The starting design is a 94-residue minibinder that lays two helices against a TFIIB-type zinc ribbon-containing protein. All structures and outcomes here are computed predictions, untested by experiment.

The target: MGNKKSGDDGELEVCKLVDCPNCGKELMLLPPNYPLYDIQCTGCSFRAQVKTNNSKPKTVVFGAGWQIMDKVLKSGFMVPSLFLNFKWEEKGVEKQEIRFYPFVPKKNLHKYKLSETARRANYWMFRYIGMDTLPYFEVYKK

The starting binder: QKRIVITIPLEMTRSQALFIAETLIYFVEEEEEEEDLDEEEVIKKYKLIREIMKLLQPLYKGPKAKNSRKDQEKAAELIKELLGDNVEVIQEDN

Backbone model:
């Protein structure tokens, strides 16, 4: 049974709303700070990242630290499959759309350096770009 | 001239649909590099892939799903449109 903290972890929310894209069985959280992946399937080897954004669907989405992604790319492994979990409100009504991206090409990763206004400047990050045009499955819509 | 074979069964698992989607995206990525496709051409091909994926999307309502023969035929048409002479599409009755 997953962690059901009141803050509604976006990763847990995806696990509750979406079945595994590969086999259809339940998804579960990986341990906190588990590298690269956020969730895994309970019945097969599928793993994925989840990014939750409090906005309408948009083409540029904040990613994470570049260091571990850089190691993945240099070792010849593929970029992880990705769920984008968009949550917003229209006229007091909660809206949600979850997209599943089976394949994210390297060109959709934009590396950037945190600005001088960031607490620990000089840390490399990445963002996902072109996500409105990259093909995806719409796996949940409210 | 390379040829690939894509099989579209009438009863398809999620993993089969996922494989098709991954294969199509990979092909466009390779074509972009080899043919120097501009952004508009890539977007056009991605839109076509998205339409194919919408036809396969009902599969995410269970571990298996059954495509209508009409949807199977349409997906085959779109895959042929996307890949042209590089693909042979086989439609199976399971």
């Amino acid at each position: 049974m997953g962690n059901k903290k009141s803050g509604d972890d976006g990763e847990l929310e995806v696990c509750k709303l979406v079945d595994c894209p590969n086999c259809g069985k339940e998804l579960m959280l990986l341990p906190p700070n588990y590298p690269l992946y956020d969730i895994q399937c309970t019945g097969c080897s599928f793993r994925a990242q989840v990014k939750t954004n409090n906005s309408k669907p948009k083409t540029v989405v904040f990613g994470a630290g570049w260091q571990i992604m850089d190691k993945v790319l240099k070792s010849g492994f593929m970029v992880p499959s990705l769920f984008l979990n968009f949550k917003w409100e229209e006229k007091g009504v909660e809206k949600q759309e979850i997209r599943f991206y089976p394949f994210v090409p390297k060109k959709n990763l934009h590396k950037y350096k945190l600005s001088e206004t960031a607490r620990r400047a000089n840390y490399w990050m990445f963002r996902y770009i072109g996500m409105d045009t990259l093909p995806y499955f719409e796996v949940y819509k409210k | 001239q390379k040829r690939i074979v894509i099989t579209i069964p009438l009863e398809m698992t999620r993993s089969q649909a996922l494989f098709i989607a991954e294969t199509l995206i990979y092909f466009v990525e390779e074509e972009e590099e080899e043919e120097d496709l501009d952004e508009e051409e890539v977007i056009k091909k991605y839109k076509l892939i998205r339409e194919i994926m919408k036809l396969l999307q009902p599969l995410y309502k269970g571990p298996k799903a059954k495509n209508s023969r009409k949807d199977q035929e349409k997906a085959a048409e779109l895959i042929k449109e996307l890949l042209g002479d590089n693909v042979e599409v086989i439609q199976e009755d399971n």

The binder's first helix runs from the target's loop at Cys20 to Gly24, past Pro102 and Phe103, to Lys107. Its second helix lies mainly along the target's stretch from Thr133 to Glu138.

We begin with M53S. The binder's Met53, on the second helix, nestles among the target's Pro102, Pro135, Tyr136 and Phe137. The M53S variant is predicted to be a much weaker binder than the starting design. It cannot be placed on the target with confidence, so there are no new contacts to read. Serine is short and polar, and probably leaves this hydrophobic patch unfilled.

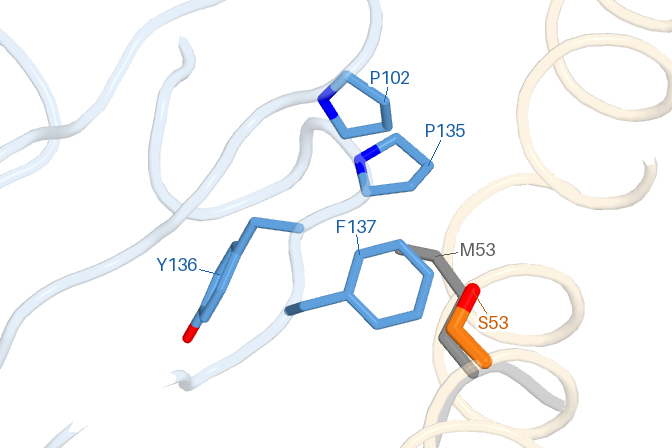
M53S beside the target's Pro102, Pro135, Tyr136 and Phe137, with the old side chain gray, the new one orange and target residues blue. Only one of the repeated predictions is pictured each time, with dashes for its possible hydrogen bonds; the text goes by what most predictions agree on, which may be fewer bonds.

R14E reverses a charge on the first helix. The binder's Arg14 hydrogen-bonds to the backbone of the target's Cys20 and touches Pro21, Asn22 and Gly24. With R14E in place, the modelled binder falls far short of the starting design. Again, no reliable pose emerges. Glutamate cannot donate a hydrogen bond to a backbone carbonyl, and the target's nearby Asp19 may repel it.

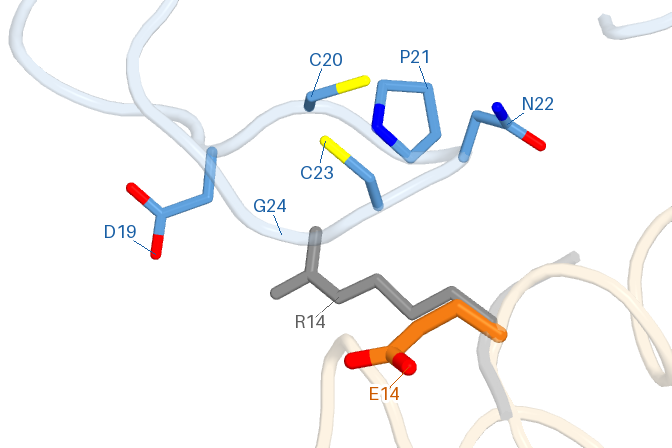
R14E and the target's loop from Asp19 to Gly24.

The next candidate, I49W, changes a second-helix isoleucine that rests against the target's Pro135. Its computed binding is weaker than that of the starting design. Tryptophan reaches the target's Leu134 as well, but neighboring contacts shift: among other changes, the binder's Ile25 loses Pro135 and its Tyr46 loses Thr133. The large ring may disturb more packing than it adds.

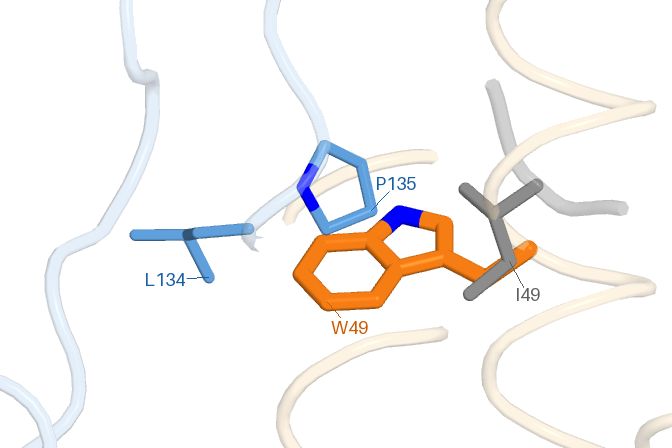
I49W with the target's Leu134 and Pro135.

E22Q replaces the binder's Glu22, which lies against the target's Pro102. With E22Q, the binder is expected to bind much more tightly. Glutamine keeps that contact and adds a hydrogen bond to the Pro102 backbone. Nearby, the binder's Ala21, Ile25 and Tyr26 gain contacts with the target's Pro102, Pro105 and Phe103, respectively. The likely reason is that an amide can donate a hydrogen bond where a carboxylate cannot, and is easier to bury. This candidate becomes the current lead, and E22Q carries forward.

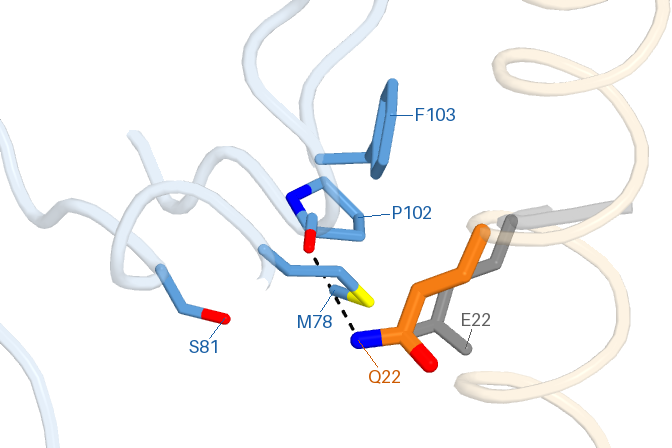
E22Q among the target's Met78, Ser81, Pro102 and Phe103.

One helical turn back, the binder's Leu18 touches the target's Asn22, Phe100 and Pro102. After L18F, the predicted affinity is about the same. Phenylalanine keeps those partners and also reaches the target's Phe46. There seems to be room for a ring but little reward for it, so leucine stays.

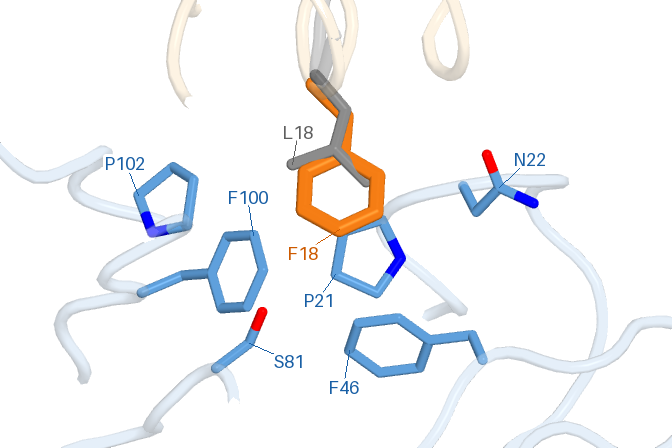
L18F near the target's Asn22, Phe46, Phe100 and Pro102.

Y60I alters the far end of the second helix, where the binder's Tyr60 touches the target's Pro21 and Phe137 and hydrogen-bonds to the Pro21 backbone. Set against the current lead, this variant is predicted to be a roughly equivalent binder. Isoleucine gives up the hydrogen bond but keeps both nonpolar contacts, while others rearrange around it. Hydrophobic cover may matter more here than the hydroxyl. The swap is not kept.

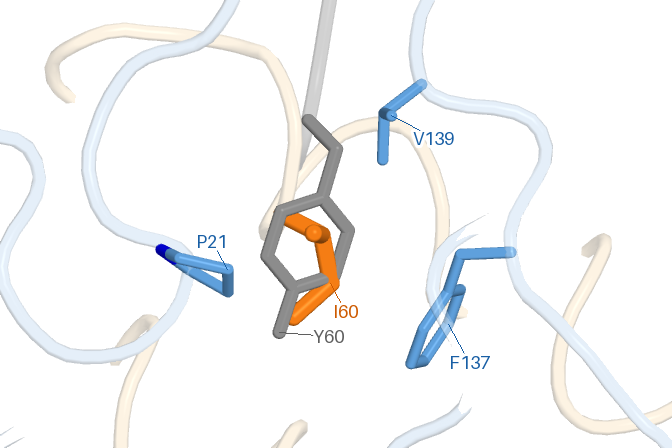
Y60I with the target's Pro21, Phe137 and Val139.

The binder's Ala21 faces the target's Pro102 and Phe137. With A21W in place, the binder appears in the prediction to underperform the current lead. Tryptophan touches the same residues, but the binder's Gln57 loses its hydrogen bond to the target's Glu138 backbone, and its Glu29 loses contact with Phe103. The ring is probably too bulky for this spot and nudges both helices.

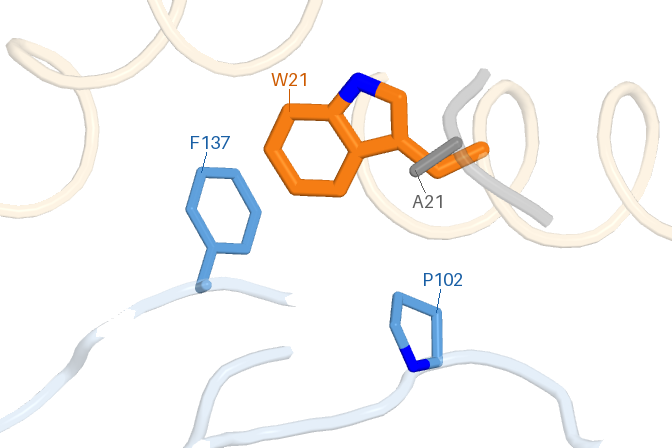
A21W facing the target's Pro102 and Phe137.

S15L changes a serine that sits right against the target's Asn22, joined to it by a backbone-to-backbone hydrogen bond and by further hydrogen bonding. This candidate's computed binding is far weaker than the current lead's. Leucine only grazes Asn22, and the hydrogen bonds are gone. A bulky side chain plausibly keeps the backbones from drawing close.

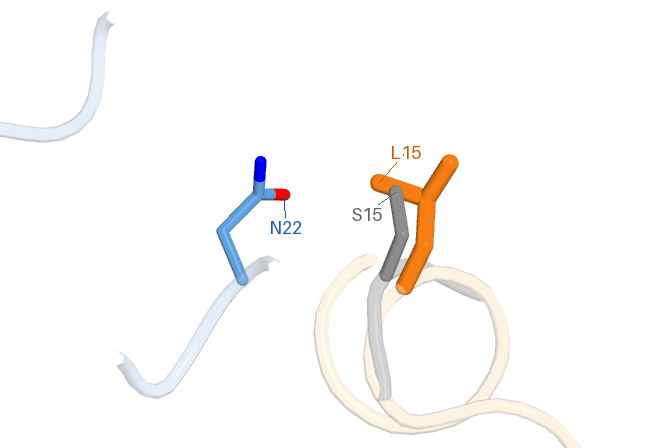
S15L beside the target's Asn22.

Near the end of the first helix, the binder's Glu32 forms a salt bridge with the target's Lys107. With E32M, the binder is expected to bind about as tightly. Methionine still lies along the lysine, without pairing with its charge. Salt bridges at an interface's edge compete with water, which may explain why this one is hardly missed. Glu32 stays.

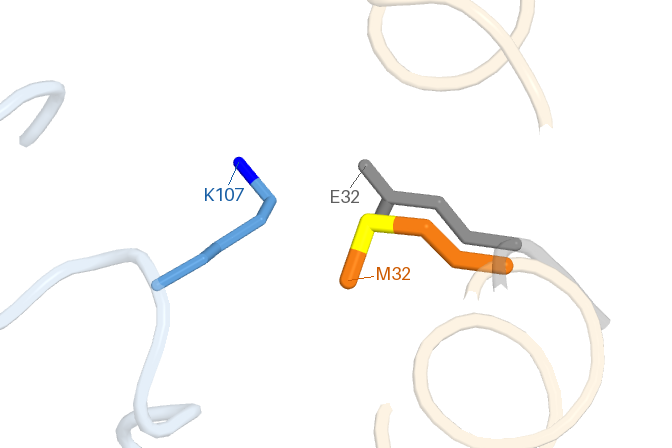
E32M and the target's Lys107.

M53K returns to the binder's methionine among the target's Pro102, Pro135, Tyr136 and Phe137. After this swap, the predicted affinity is much lower, and the binder's position becomes uncertain. Lysine has about the reach of methionine but would bring a charge into nonpolar surroundings. Taken with the serine result, this suggests the site needs a hydrophobic side chain, and that length alone is not enough.

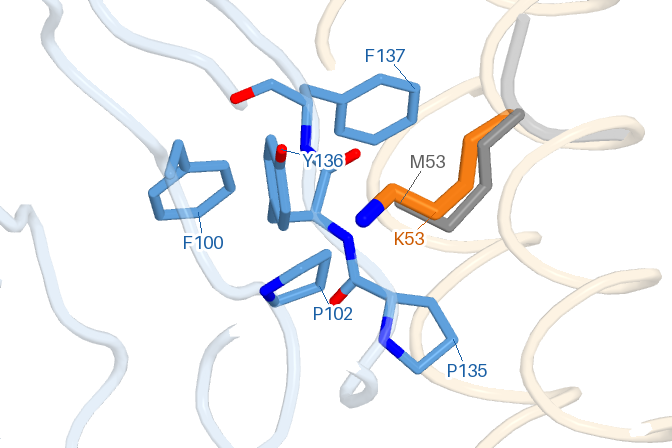
M53K laid onto the current lead's pose, with the target's Phe100, Pro102, Pro135, Tyr136 and Phe137.

Y26Q replaces the binder's Tyr26, which leans on the target's Phe103. The variant is predicted to be a stronger binder than the current lead. Glutamine touches the same phenylalanine, so the contacts do not explain the gain. Perhaps a slimmer, more flexible side chain fits more easily than a ring. This candidate becomes the current lead, carrying both E22Q and Y26Q.

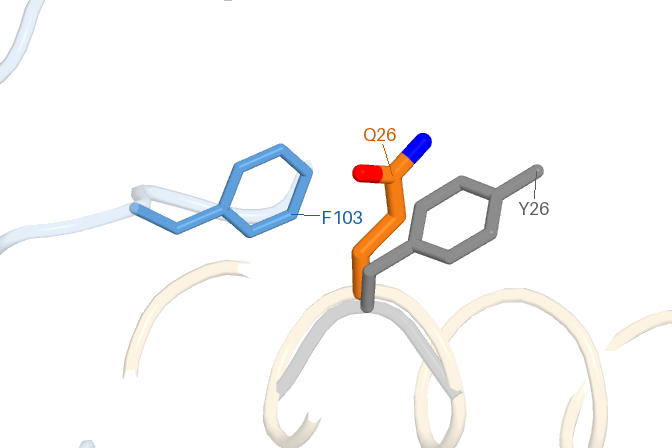
Y26Q against the target's Phe103.

Next door, the binder's Ile25 meets the target's Phe103, Pro105 and Pro135. With I25L in place, the modelled binder roughly matches the current lead. Leucine lets go of Pro105 but keeps the others, and the binder's Tyr46 picks up the target's Thr133. Either branched hydrophobic shape seems to serve, and isoleucine remains.

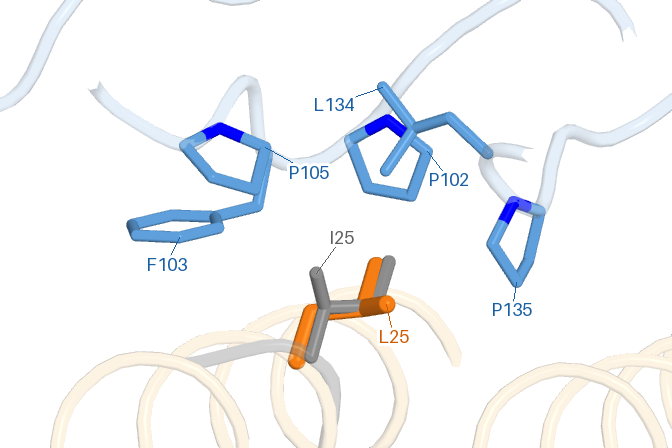
I25L among the target's Pro102, Phe103, Pro105, Leu134 and Pro135.

Q26K changes the binder's new glutamine, which touches the target's Phe103. Computed binding is on par with that of the current lead. Lysine makes the same contact, consistent with a position that suits a flexible chain and tolerates a neutral or positive tip. Gln26 is retained.

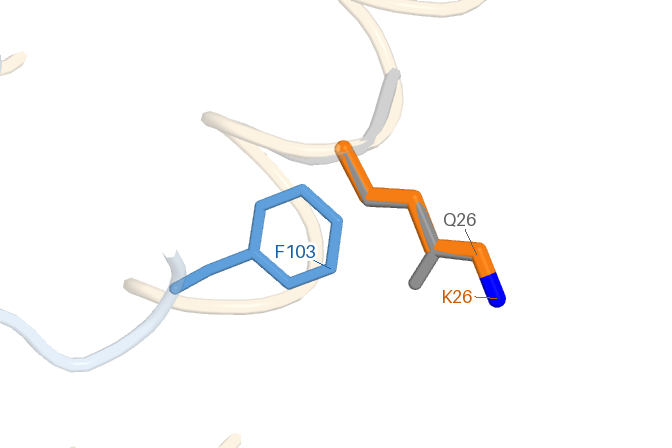
Q26K against the target's Phe103.

On the second helix, the binder's Arg50 rests against the target's Tyr136 and hydrogen-bonds to its backbone. With R50K, the binder is expected to bind about as tightly. Lysine finds different partners, bonding to the backbone of the target's Asp132 and Thr133 and touching Thr133 and Pro135. This loop apparently offers a long hydrogen-bond donor alternative footholds. Arginine stays.

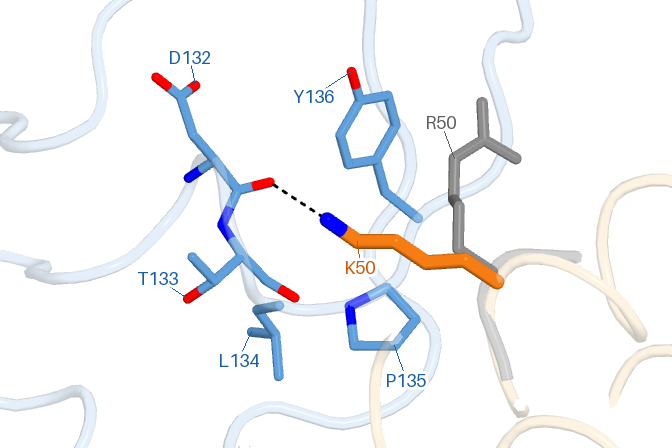
R50K along the target's Asp132 to Tyr136.

The binder's Glu29 touches the target's Phe103 and Pro105, and forms both a salt bridge with Lys106 and a hydrogen bond to its backbone. After E29M, the predicted affinity is essentially unchanged. Methionine keeps Phe103 and Pro105 but drops the links to Lys106, while the binder's Ile43 and Tyr46 gain contact with the target's Thr133. Nonpolar packing may make up for the lost polar bonds. The swap is not carried forward.

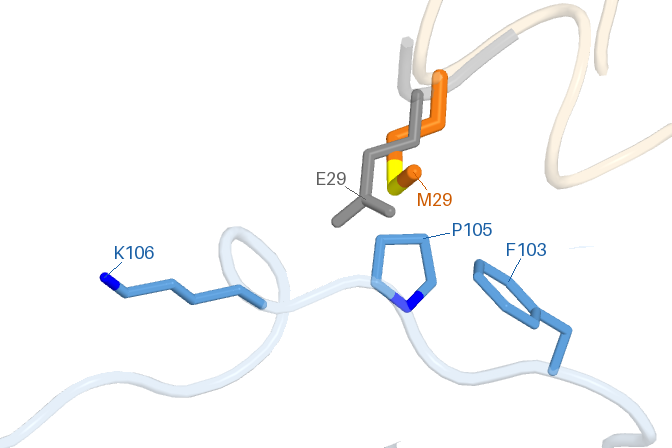
E29M with the target's Phe103, Pro105 and Lys106.

S15G removes the side chain of the binder's Ser15, which hydrogen-bonds with the target's Asn22. This variant is predicted to bind about as well as the current lead. Glycine preserves only the backbone-to-backbone bond, which leucine lost. That points to small size and a close backbone approach as the real requirement, with the hydroxyl optional. Serine remains.

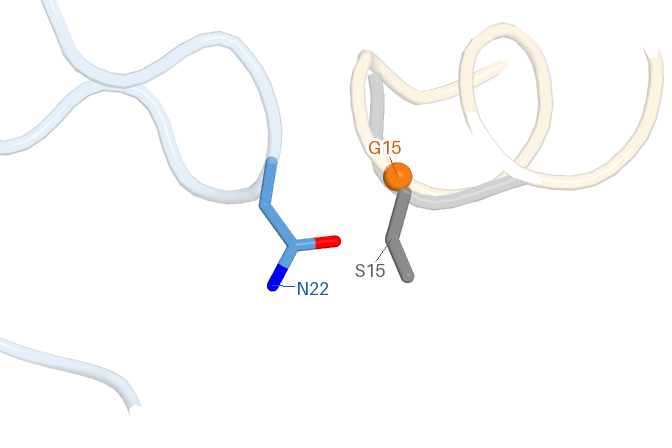
S15G beside the target's Asn22.

E32Q neutralizes the binder's Glu32, salt-bridge partner of the target's Lys107. With it in place, the modelled binder appears to match the current lead. Glutamine stays against the lysine without the salt bridge, just as methionine did, so the charge seems dispensable. The swap is not adopted.

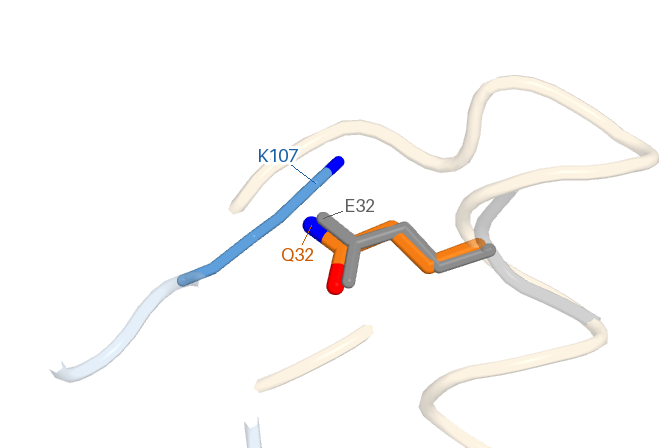
E32Q and the target's Lys107.

The best design overall carries E22Q and Y26Q. It is predicted to bind far better than the starting design, with a confidently modelled interface.

Its sequence: QKRIVITIPLEMTRSQALFIAQTLIQFVEEEEEEEDLDEEEVIKKYKLIREIMKLLQPLYKGPKAKNSRKDQEKAAELIKELLGDNVEVIQEDN

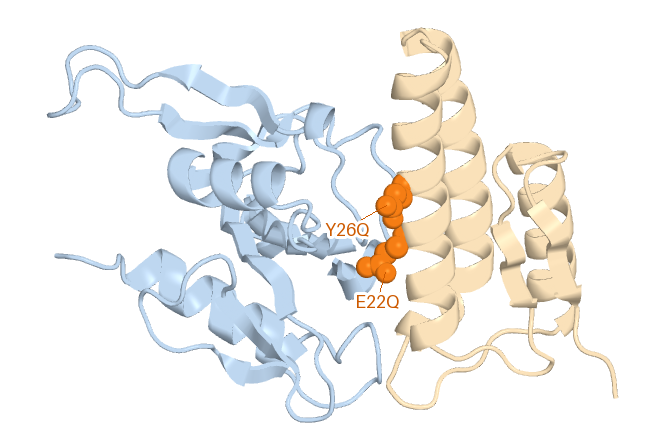
The final complex, with the target pale blue, the binder pale orange and the side chains that differ from the start as orange spheres.

So what does this target want from a binder? The predictions favor a sizeable hydrophobic side chain, here methionine, at binder position 53, covering the target's Pro102, Pro135, Tyr136 and Phe137. Around it, they favor alanine at 21 and isoleucine at 49 over tryptophan, and accept a choice of hydrophobic shapes at 18, 25 and 60.

They also favor pairing with the target's exposed backbone: arginine at binder position 14 for Cys20, a small residue at 15 to approach Asn22, and glutamine at 22 for Pro102. Arginine or lysine serves at 50, and glutamine or lysine suits 26, beside the target's Phe103. The salt bridges from binder positions 29 and 32 each look optional.

The things to avoid, by these predictions, are glutamate at binder positions 14 and 22, bulk at 15, 21 and 49, tyrosine at 26, and a small polar or charged residue at 53.